The target is a Myb-like domain-containing protein from Chlamydomonadales, and the sequence used here may be just one domain of it. The site spans helices and loops, mixing hydrophobic side chains with several arginines and lysines.

Target sequence: MLNHDGSINQDFFKPKRIVVLQPRSKWGPQQREALYKGLEVHGVGKWREIAADFLRGGKWDDTAVRMHAARLIGSQNLARYVGWKGDKATVEAEYAKNKAIGETTGCWKGGMLVDDCNGTLRKYLQAQGITQAAAR

Starting design, a 67-residue helical minibinder: GGGMSEFNFFFFMMINHYDYLKEIVRRENPELGRRMEEEDDDEPSDEAFDYLIEIIRRLYRLYRRAQ

This is the structural model for those sequences.
Amino acid sequence: MLNHDGSINQDFFKPKRIVVLQPRSKWGPQQREALYKGLEVHGVGKWREIAADFLRGGKWDDTAVRMHAARLIGSQNLARYVGWKGDKATVEAEYAKNKAIGETTGCWKGGMLVDDCNGTLRKYLQAQGITQAAAR
Amino acid sequence: GGGMSEFNFFFFMMINHYDYLKEIVRRENPELGRRMEEEDDDEPSDEAFDYLIEIIRRLYRLYRRAQ
């Protein structure tokens, strides 16, 4: 799959068509709102509970819910948020804060704070005294 | 170690191979692919992000088989 330099080995993927046999549910505004409610009720880390209670009938497992939550909060690294609960306004405020940090540091990709191999984001957060967001 | 987790593989692909992922979207879902061409790569739409999750899960299964 990957070459020794980390690039994609294109021959790995050439031999076959990928066919989607069934339409999947679309992630849209209803799912985004449900995830806000899940974060308010269950908090970060309770991905299976959020999926079961707020995203019923969808085809999103705990891993997909976790990825979407990282997007809503604006942070790839959710360790800062273990046990964190927040209503929609609180989550949106945290996203705006993370986006501002990302734009300052250049560590913003896919709508999220990301760390690079040099620890740029980690060093910035430590220097600014930014810790895990308080619940509420 | 023997390989990346699915969560780490997702971010590896998003950070390092986003243009490749967009090409897959263009081939499989041309309407979404055209809309993604108008988007900032740093902030894809919710629909695009969810579609990318599913593409990367398929690639992860292939990655796991090659391990």
């Amino acid at each position: 799959m990957l070459n020794h330099d980390g690039s994609i080995n294109q021959d790995f993927f050439k031999p076959k068509r990928i066919v989607v046999l069934q339409p999947r549910s679309k992630w849209g505004p209803q799912q985004r709102e449900a995830l806000y409610k899940g974060l308010e009720v269950h908090g970060v880390g309770k991905w299976r509970e959020i999926a079961a209670d707020f995203l019923r009938g969808g085809k999103w497992d705990d891993t997909a819910v976790r990825m979407h939550a990282a997007r809503l909060i604006g942070s790839q690294n959710l360790a800062r948020y273990v046990g964190w609960k927040g209503d929609k306004a609180t989550v949106e405020a945290e996203y705006a804060k993370n986006k501002a940090i990302g734009e300052t540091t250049g560590c913003w990709k896919g709508g999220m704070l990301v760390d690079d191999c040099n620890g740029t984001l980690r060093k910035y957060l430590q220097a600014q005294g930014i810790t895990q967001a308080a619940a509420r | 170690g023997g390989g990346m987790s699915e969560f780490n593989f997702f971010f590896f692909m998003m950070i390092n191979h986003y243009d490749y992922l967009k090409e897959i979207v263009r081939r499989e879902n041309p309407e979404l692919g055209r809309r993604m061409e108008e988007e900032d790569d740093d902030e894809p739409s919710d629909e695009a992000f969810d579609y990318l999750i599913e593409i990367i899960r398929r690639l992860y299964r292939l990655y796991r088989r090659a391990q």

The binder's first and last helices meet the target around Met67, and the loop before its last helix runs alongside target Gly110 and Gly111. All structures and outcomes here are computed, not measured in an experiment.

The first variant is Glu54Trp, in the last helix, where the glutamate forms a salt bridge with target Arg24. Its predicted bond with the target is stronger than the starting design's, and it becomes the current lead. The tryptophan lies against target Val20 and Arg24, suggesting that a broad nonpolar contact more than repays the lost charge pair.

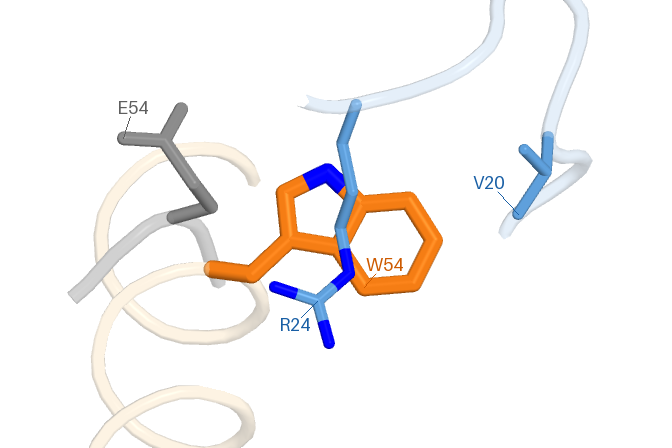
Glu54Trp, with the old side chain in gray, the new one in orange, and target Val20 and Arg24 in blue. Dashes in these pictures mark polar contacts in a single prediction; the text counts only contacts that most of the models share.

Met4Gln and Phe12Gln alter the first helix, where Met4 has no steady partner and Phe12 touches target Leu2. Relative to the current lead, they make a better predicted binder, and both are kept. Gln4 hydrogen-bonds to target Arg66, while Gln12 meets target Val114 and bonds to the backbone of Asp115. Amides may suit these polar partners, though neither replacement is tested alone.

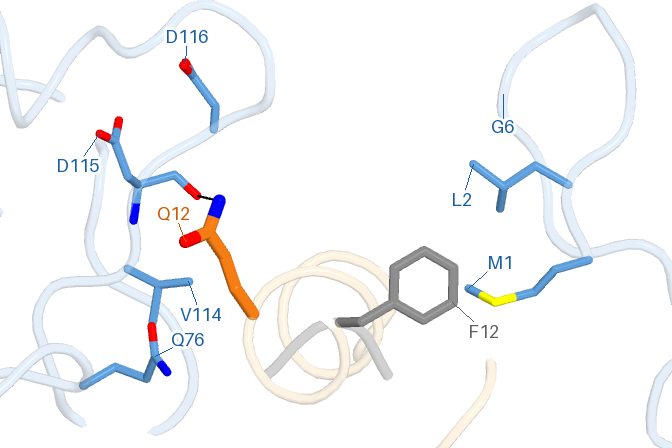
Phe12Gln, with target Leu2, Gln76, Val114 and Asp115.

Next come Tyr20Asp and Asp50Glu. Tyr20, in the second helix, rests against target Ile8, Gln10 and Phe13. Asp50, in the last helix, pairs with target Arg24, touches Trp27 and hydrogen-bonds to His68. Grafting these onto the current lead greatly loosens its modelled grip, so both are dropped. The binder shifts, Asp20 retains only target Ile8, and Glu50 loses target Arg24 while bonding to Trp60 and His68. Putting a charge where an aromatic ring covered a hydrophobic patch is a plausible cause, although Glu50 may contribute.

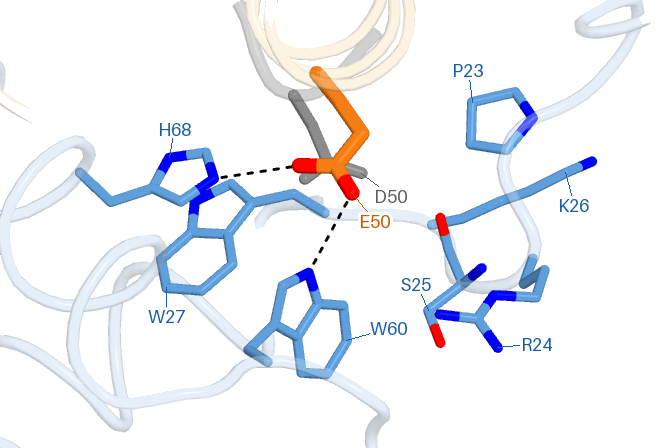
Asp50Glu, with target Arg24, Trp27, Trp60 and His68.

Another variant combines Ile15Leu, Asp50His and Trp54Arg. Ile15, in the first helix, touches target Lys109 and Val114, while Asp50 and Trp54 both engage target Arg24. Once these replacements are made, the predicted interaction is strengthened, and this becomes the current lead. Leu15 nestles against target Gln76, Met112 and Val114, His50 lies against target Trp27 and Trp60, and Arg54 only grazes target Pro23. Better packing at binder positions 15 or 50 may be responsible, and the Arg24 contacts appear dispensable.

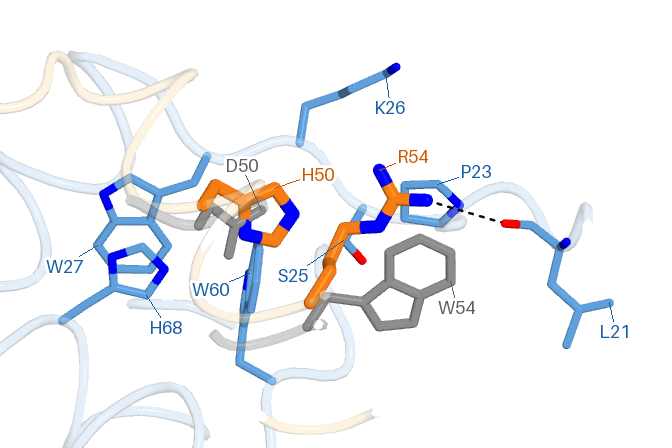
Asp50His and Trp54Arg, with target Pro23, Trp27, Trp60 and His68.

Glu43Asn changes a loop residue that hydrogen-bonds to target Tyr95 and forms a salt bridge with Lys99. The computed bond is about as strong as in the current lead, which stays. Asn43 merely brushes target Arg71 and Tyr95, so the salt bridge seems either minor or offset by new contacts between binder Asp42 and target Trp108.

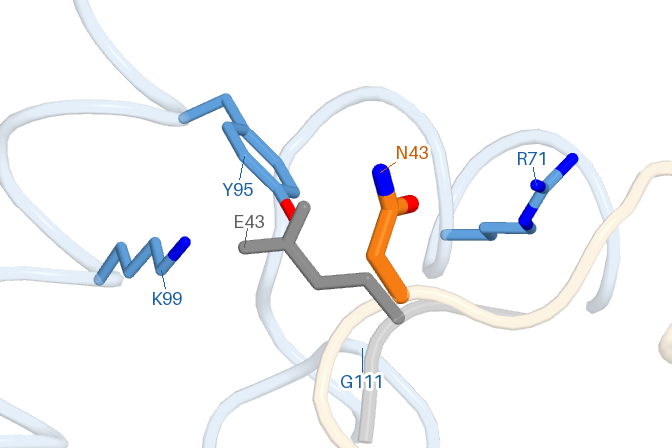
Glu43Asn, with target Arg71, Tyr95 and Lys99.

His50Trp enlarges the ring lying against target Trp27 and Trp60. It gives an equivalent predicted binder and is not adopted. Trp50 keeps both partners and adds target Lys26, so there appears to be room for extra bulk but little reward.

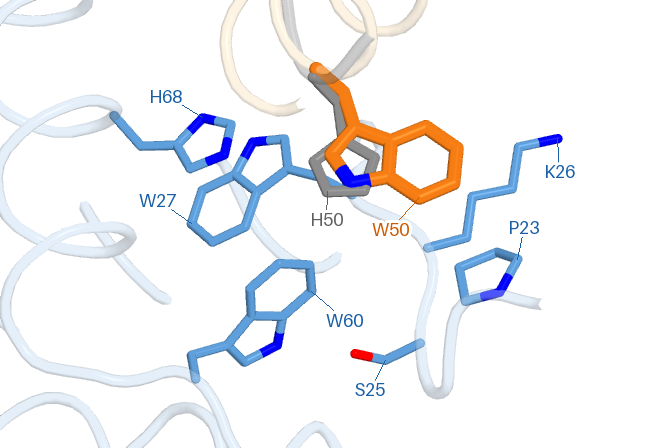
His50Trp, with target Lys26, Trp27 and Trp60.

Leu15Phe comes with Asp46Arg. Leu15 touches target Gln76, Met112 and Val114, while Asp46, early in the last helix, forms salt bridges with target Arg32 and Arg71. Adding the pair loosens the predicted grip, and the current lead stands. Phe15 still reaches target Met112 and Val114, but Arg46 loses the bridges and brings a positive charge near target Arg32. Repulsion is a likely cause, though the phenylalanine's effect is not isolated.

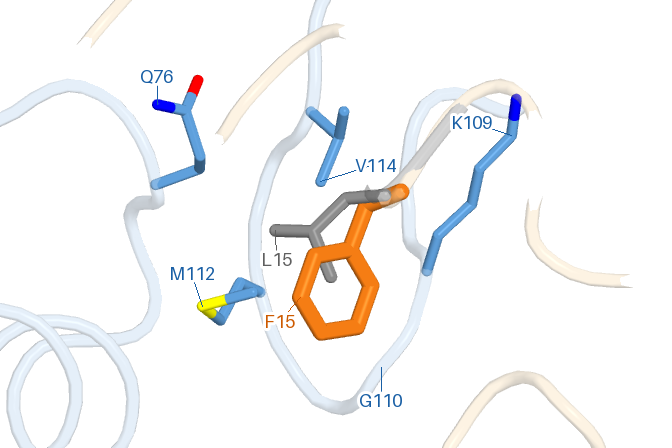
Leu15Phe, with target Gln76, Gly110, Met112 and Val114.

Phe49Tyr adds a hydroxyl to a last-helix ring seated among target Met67, His68, Arg71 and Met112. The modelled interaction is preserved, and the current lead is retained. Tyr49 keeps those neighbors and hydrogen-bonds to the backbone of target Met67. Binder Asp46 meanwhile loses its bridge to target Arg71, which may cancel any benefit.

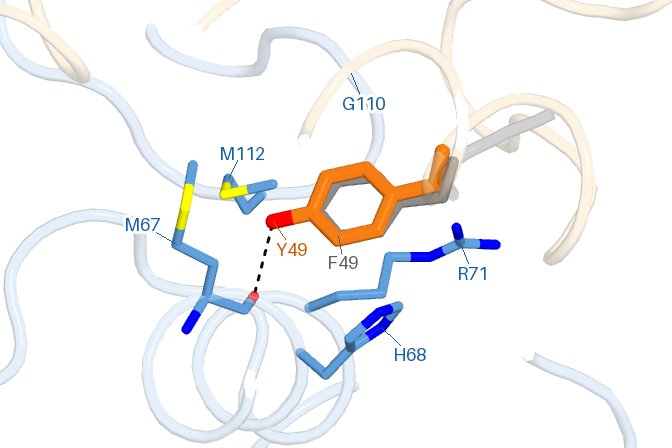
Phe49Tyr, with target Met67, His68, Arg71 and Met112.

Asp46Glu lengthens the acid that bridges target Arg32 and Arg71. Predicted binding is about as strong as in the current lead, so aspartate stays. Glu46 gives up target Arg71 but still pairs with Arg32, suggesting that a negative charge near Arg32 matters more than exact length.

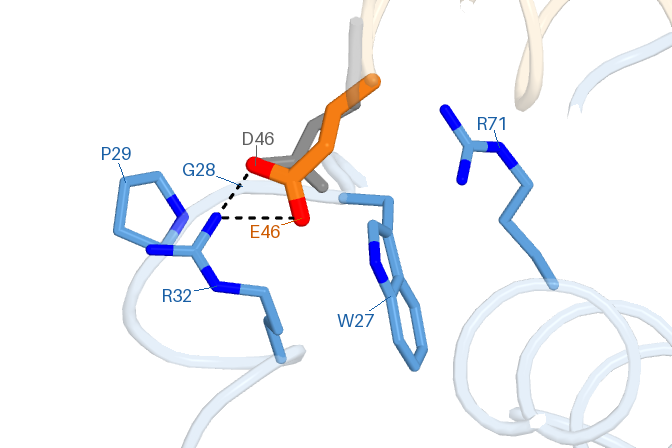
Asp46Glu, with target Trp27, Arg32 and Arg71.

Phe10Leu, Tyr18His and Arg54Trp are made together. Phe10, in the first helix, contacts target Met1 and Phe13; Tyr18, in the second, touches target Gly110; and Arg54 grazes target Pro23. The result is a much poorer predicted binder and is set aside. In a shifted pose, Leu10 moves to target Met67, His18 has no steady partner, and Trp54 meets target Gln22, Pro23 and the backbone of Leu21. Since tryptophan at 54 is favorable in an earlier setting, the lost aromatic contacts at 10 and 18 are the likelier explanation.

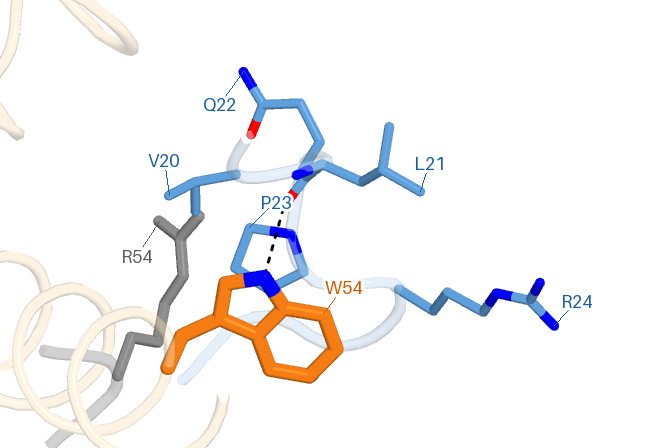
Arg54Trp, with target Leu21, Gln22 and Pro23.

Asp42Gln, Glu43Asp and Asp46Gln rework the binder's acidic stretch. Asp42 bonds backbone to backbone with target Gly111, Glu43 engages target Tyr95 and Lys99, and Asp46 bridges target Arg32 and Arg71. Grafting them onto the current lead loosens its computed grip, and none is kept. Gln42 preserves the backbone bond and Asp43 turns to target Arg71, while Gln46 touches target Arg32 without a charge pair. This again points to the acid at 46, without proving it.

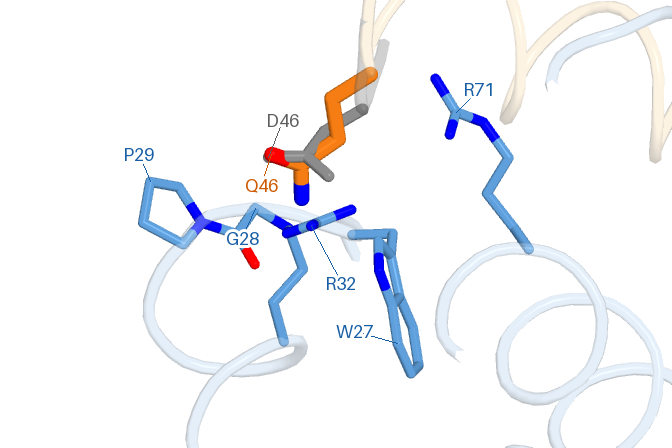
Asp46Gln, with target Trp27, Arg32 and Arg71.

Pro44Leu replaces a loop proline that sits against target Gly110 and hydrogen-bonds through its backbone to Arg71. The predicted interaction is severely undermined, so proline stays. The binder cannot be placed reliably, leaving no new contacts to interpret. Proline's rigid ring may hold the loop in a shape that fits the target.

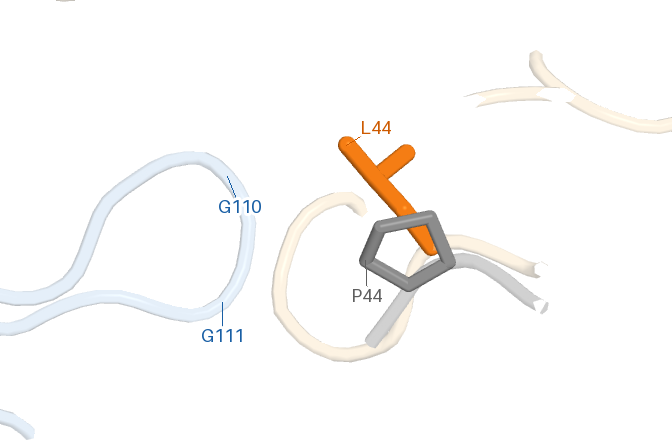
Pro44Leu, with target Gly110 and Gly111.

His17Tyr, His50Asp and Tyr63Trp follow. His17, just past the first helix, touches target Ser7 and Ile8; His50 meets target Trp27 and Trp60; and Tyr63, near the binder's end, covers target Met1 and Phe12. The expected bond is about as strong as in the current lead, which is kept. Tyr17 reaches target Leu2, Ile8 and the backbone of Gly6. Asp50 and Trp63 retain the old partners, with Asp50 adding a hydrogen bond to target His68. These positions seem tolerant, although opposing effects could cancel.

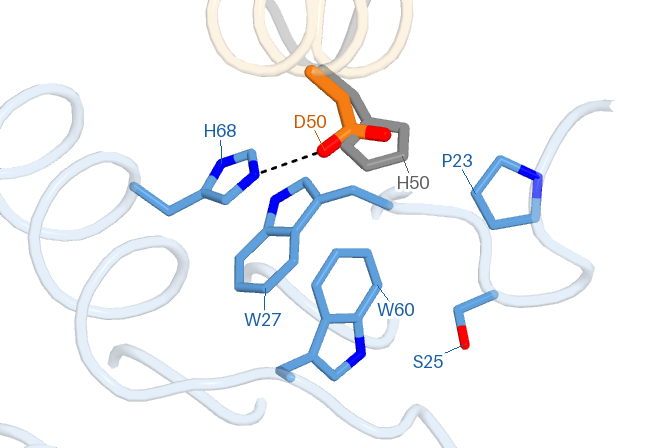
His50Asp, with target Trp27, Trp60 and His68.

Phe11Val shrinks a first-helix residue touching target Met67, Gln76 and Met112. It makes an equivalent binder in the prediction and is not carried forward. Val11 loses target Met112 but holds the others, so a smaller hydrophobic side chain appears sufficient.

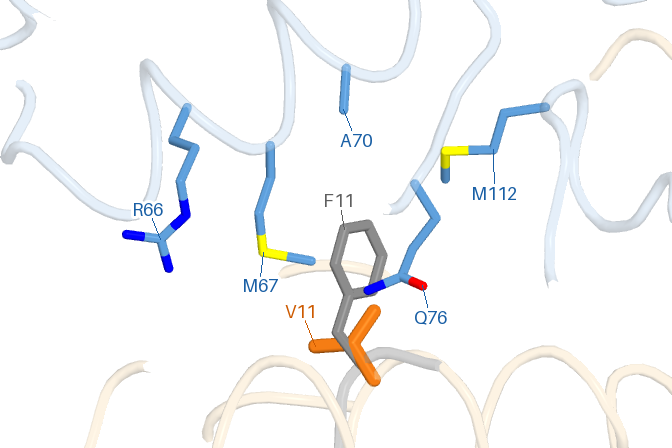
Phe11Val, with target Met67, Gln76 and Met112.

Phe10Leu is now paired with Glu47Asp. Phe10 lies against target Met1 and Phe13, while Glu47, in the last helix, only skims target Trp27. The pair loosens the modelled grip and is discarded. Leu10 keeps target Met1 but loses Phe13, and Asp47 has no steady contact. Given how little Glu47 touches, the missing ring at 10 is the more probable cause, consistent with the other Leu10 variant.

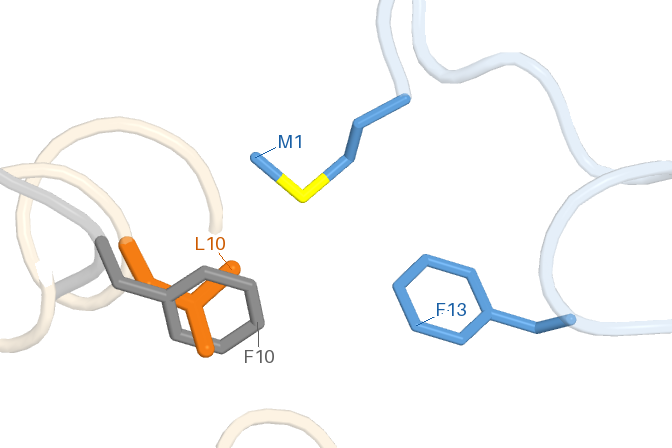
Phe10Leu, with target Met1 and Phe13.

Gln12Ser, Met13Ile and Glu43Trp span the first helix and the acidic loop. Gln12 touches target Gln76 and bonds to the backbone of Asp115, Met13 contacts target Met1, and Glu43 engages target Tyr95 and Lys99. With these made, the predicted interaction is greatly weakened, and the current lead stands. The binder adopts a different pose, with Ser12 scarcely in contact, Ile13 lacking a steady partner, and Trp43 against target Met67, Arg71, Gly110 and Met112. The tryptophan may compete for the surface that binder Phe49 normally covers, though the first-helix losses could also matter.

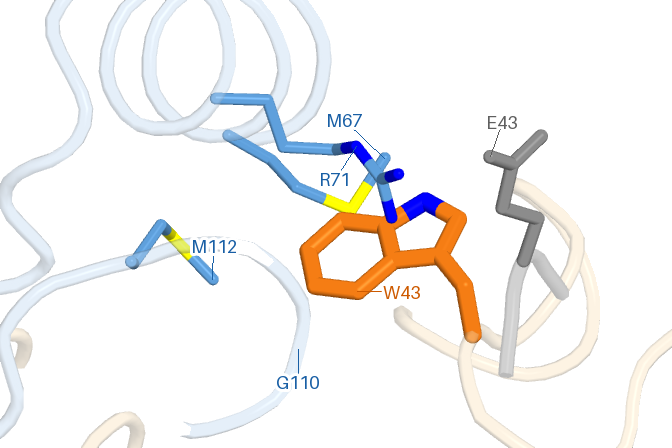
Glu43Trp, with the old binder laid onto the new pose beside target Met67, Arg71, Gly110 and Met112.

The best design overall carries Met4Gln, Phe12Gln, Ile15Leu, Asp50His and Glu54Arg. It is predicted to bind far better than the start, and its interface is modelled with confidence.

Final sequence: GGGQSEFNFFFQMMLNHYDYLKEIVRRENPELGRRMEEEDDDEPSDEAFHYLIRIIRRLYRLYRRAQ

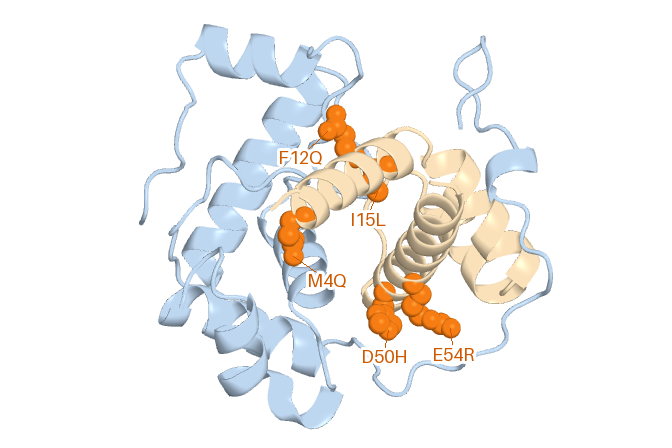
The final complex, with the target in pale blue, the binder in pale orange, and side chains that differ from the start as orange spheres.

The predictions favor a binder that covers two hydrophobic areas. Binder Phe7, Phe11, Leu15, Phe49, Ile53 and Ile56 gather around target Met67 and Met112, while binder Phe10, Tyr20, Leu59, Leu62 and Tyr63 cover the target's N-terminal stretch around Phe12 and Phe13. Proline at binder position 44 has the clearest support from a single replacement. Combined replacements suggest aromatic rings at 10 and 20, glutamine at 12 to reach the backbone of target Asp115, and an acid at 46 facing target Arg32, where Asp and Glu serve about equally.

There is more freedom at binder position 11 (Phe or Val), 43 (Glu or Asn), 49 (Phe or Tyr) and 50 (His, Trp or probably Asp), and 54 needs no salt bridge. The predictions disfavor leucine at 44, along with variants that neutralize or reverse the charge at 46, remove the ring at 10 or 20, or put tryptophan at 43.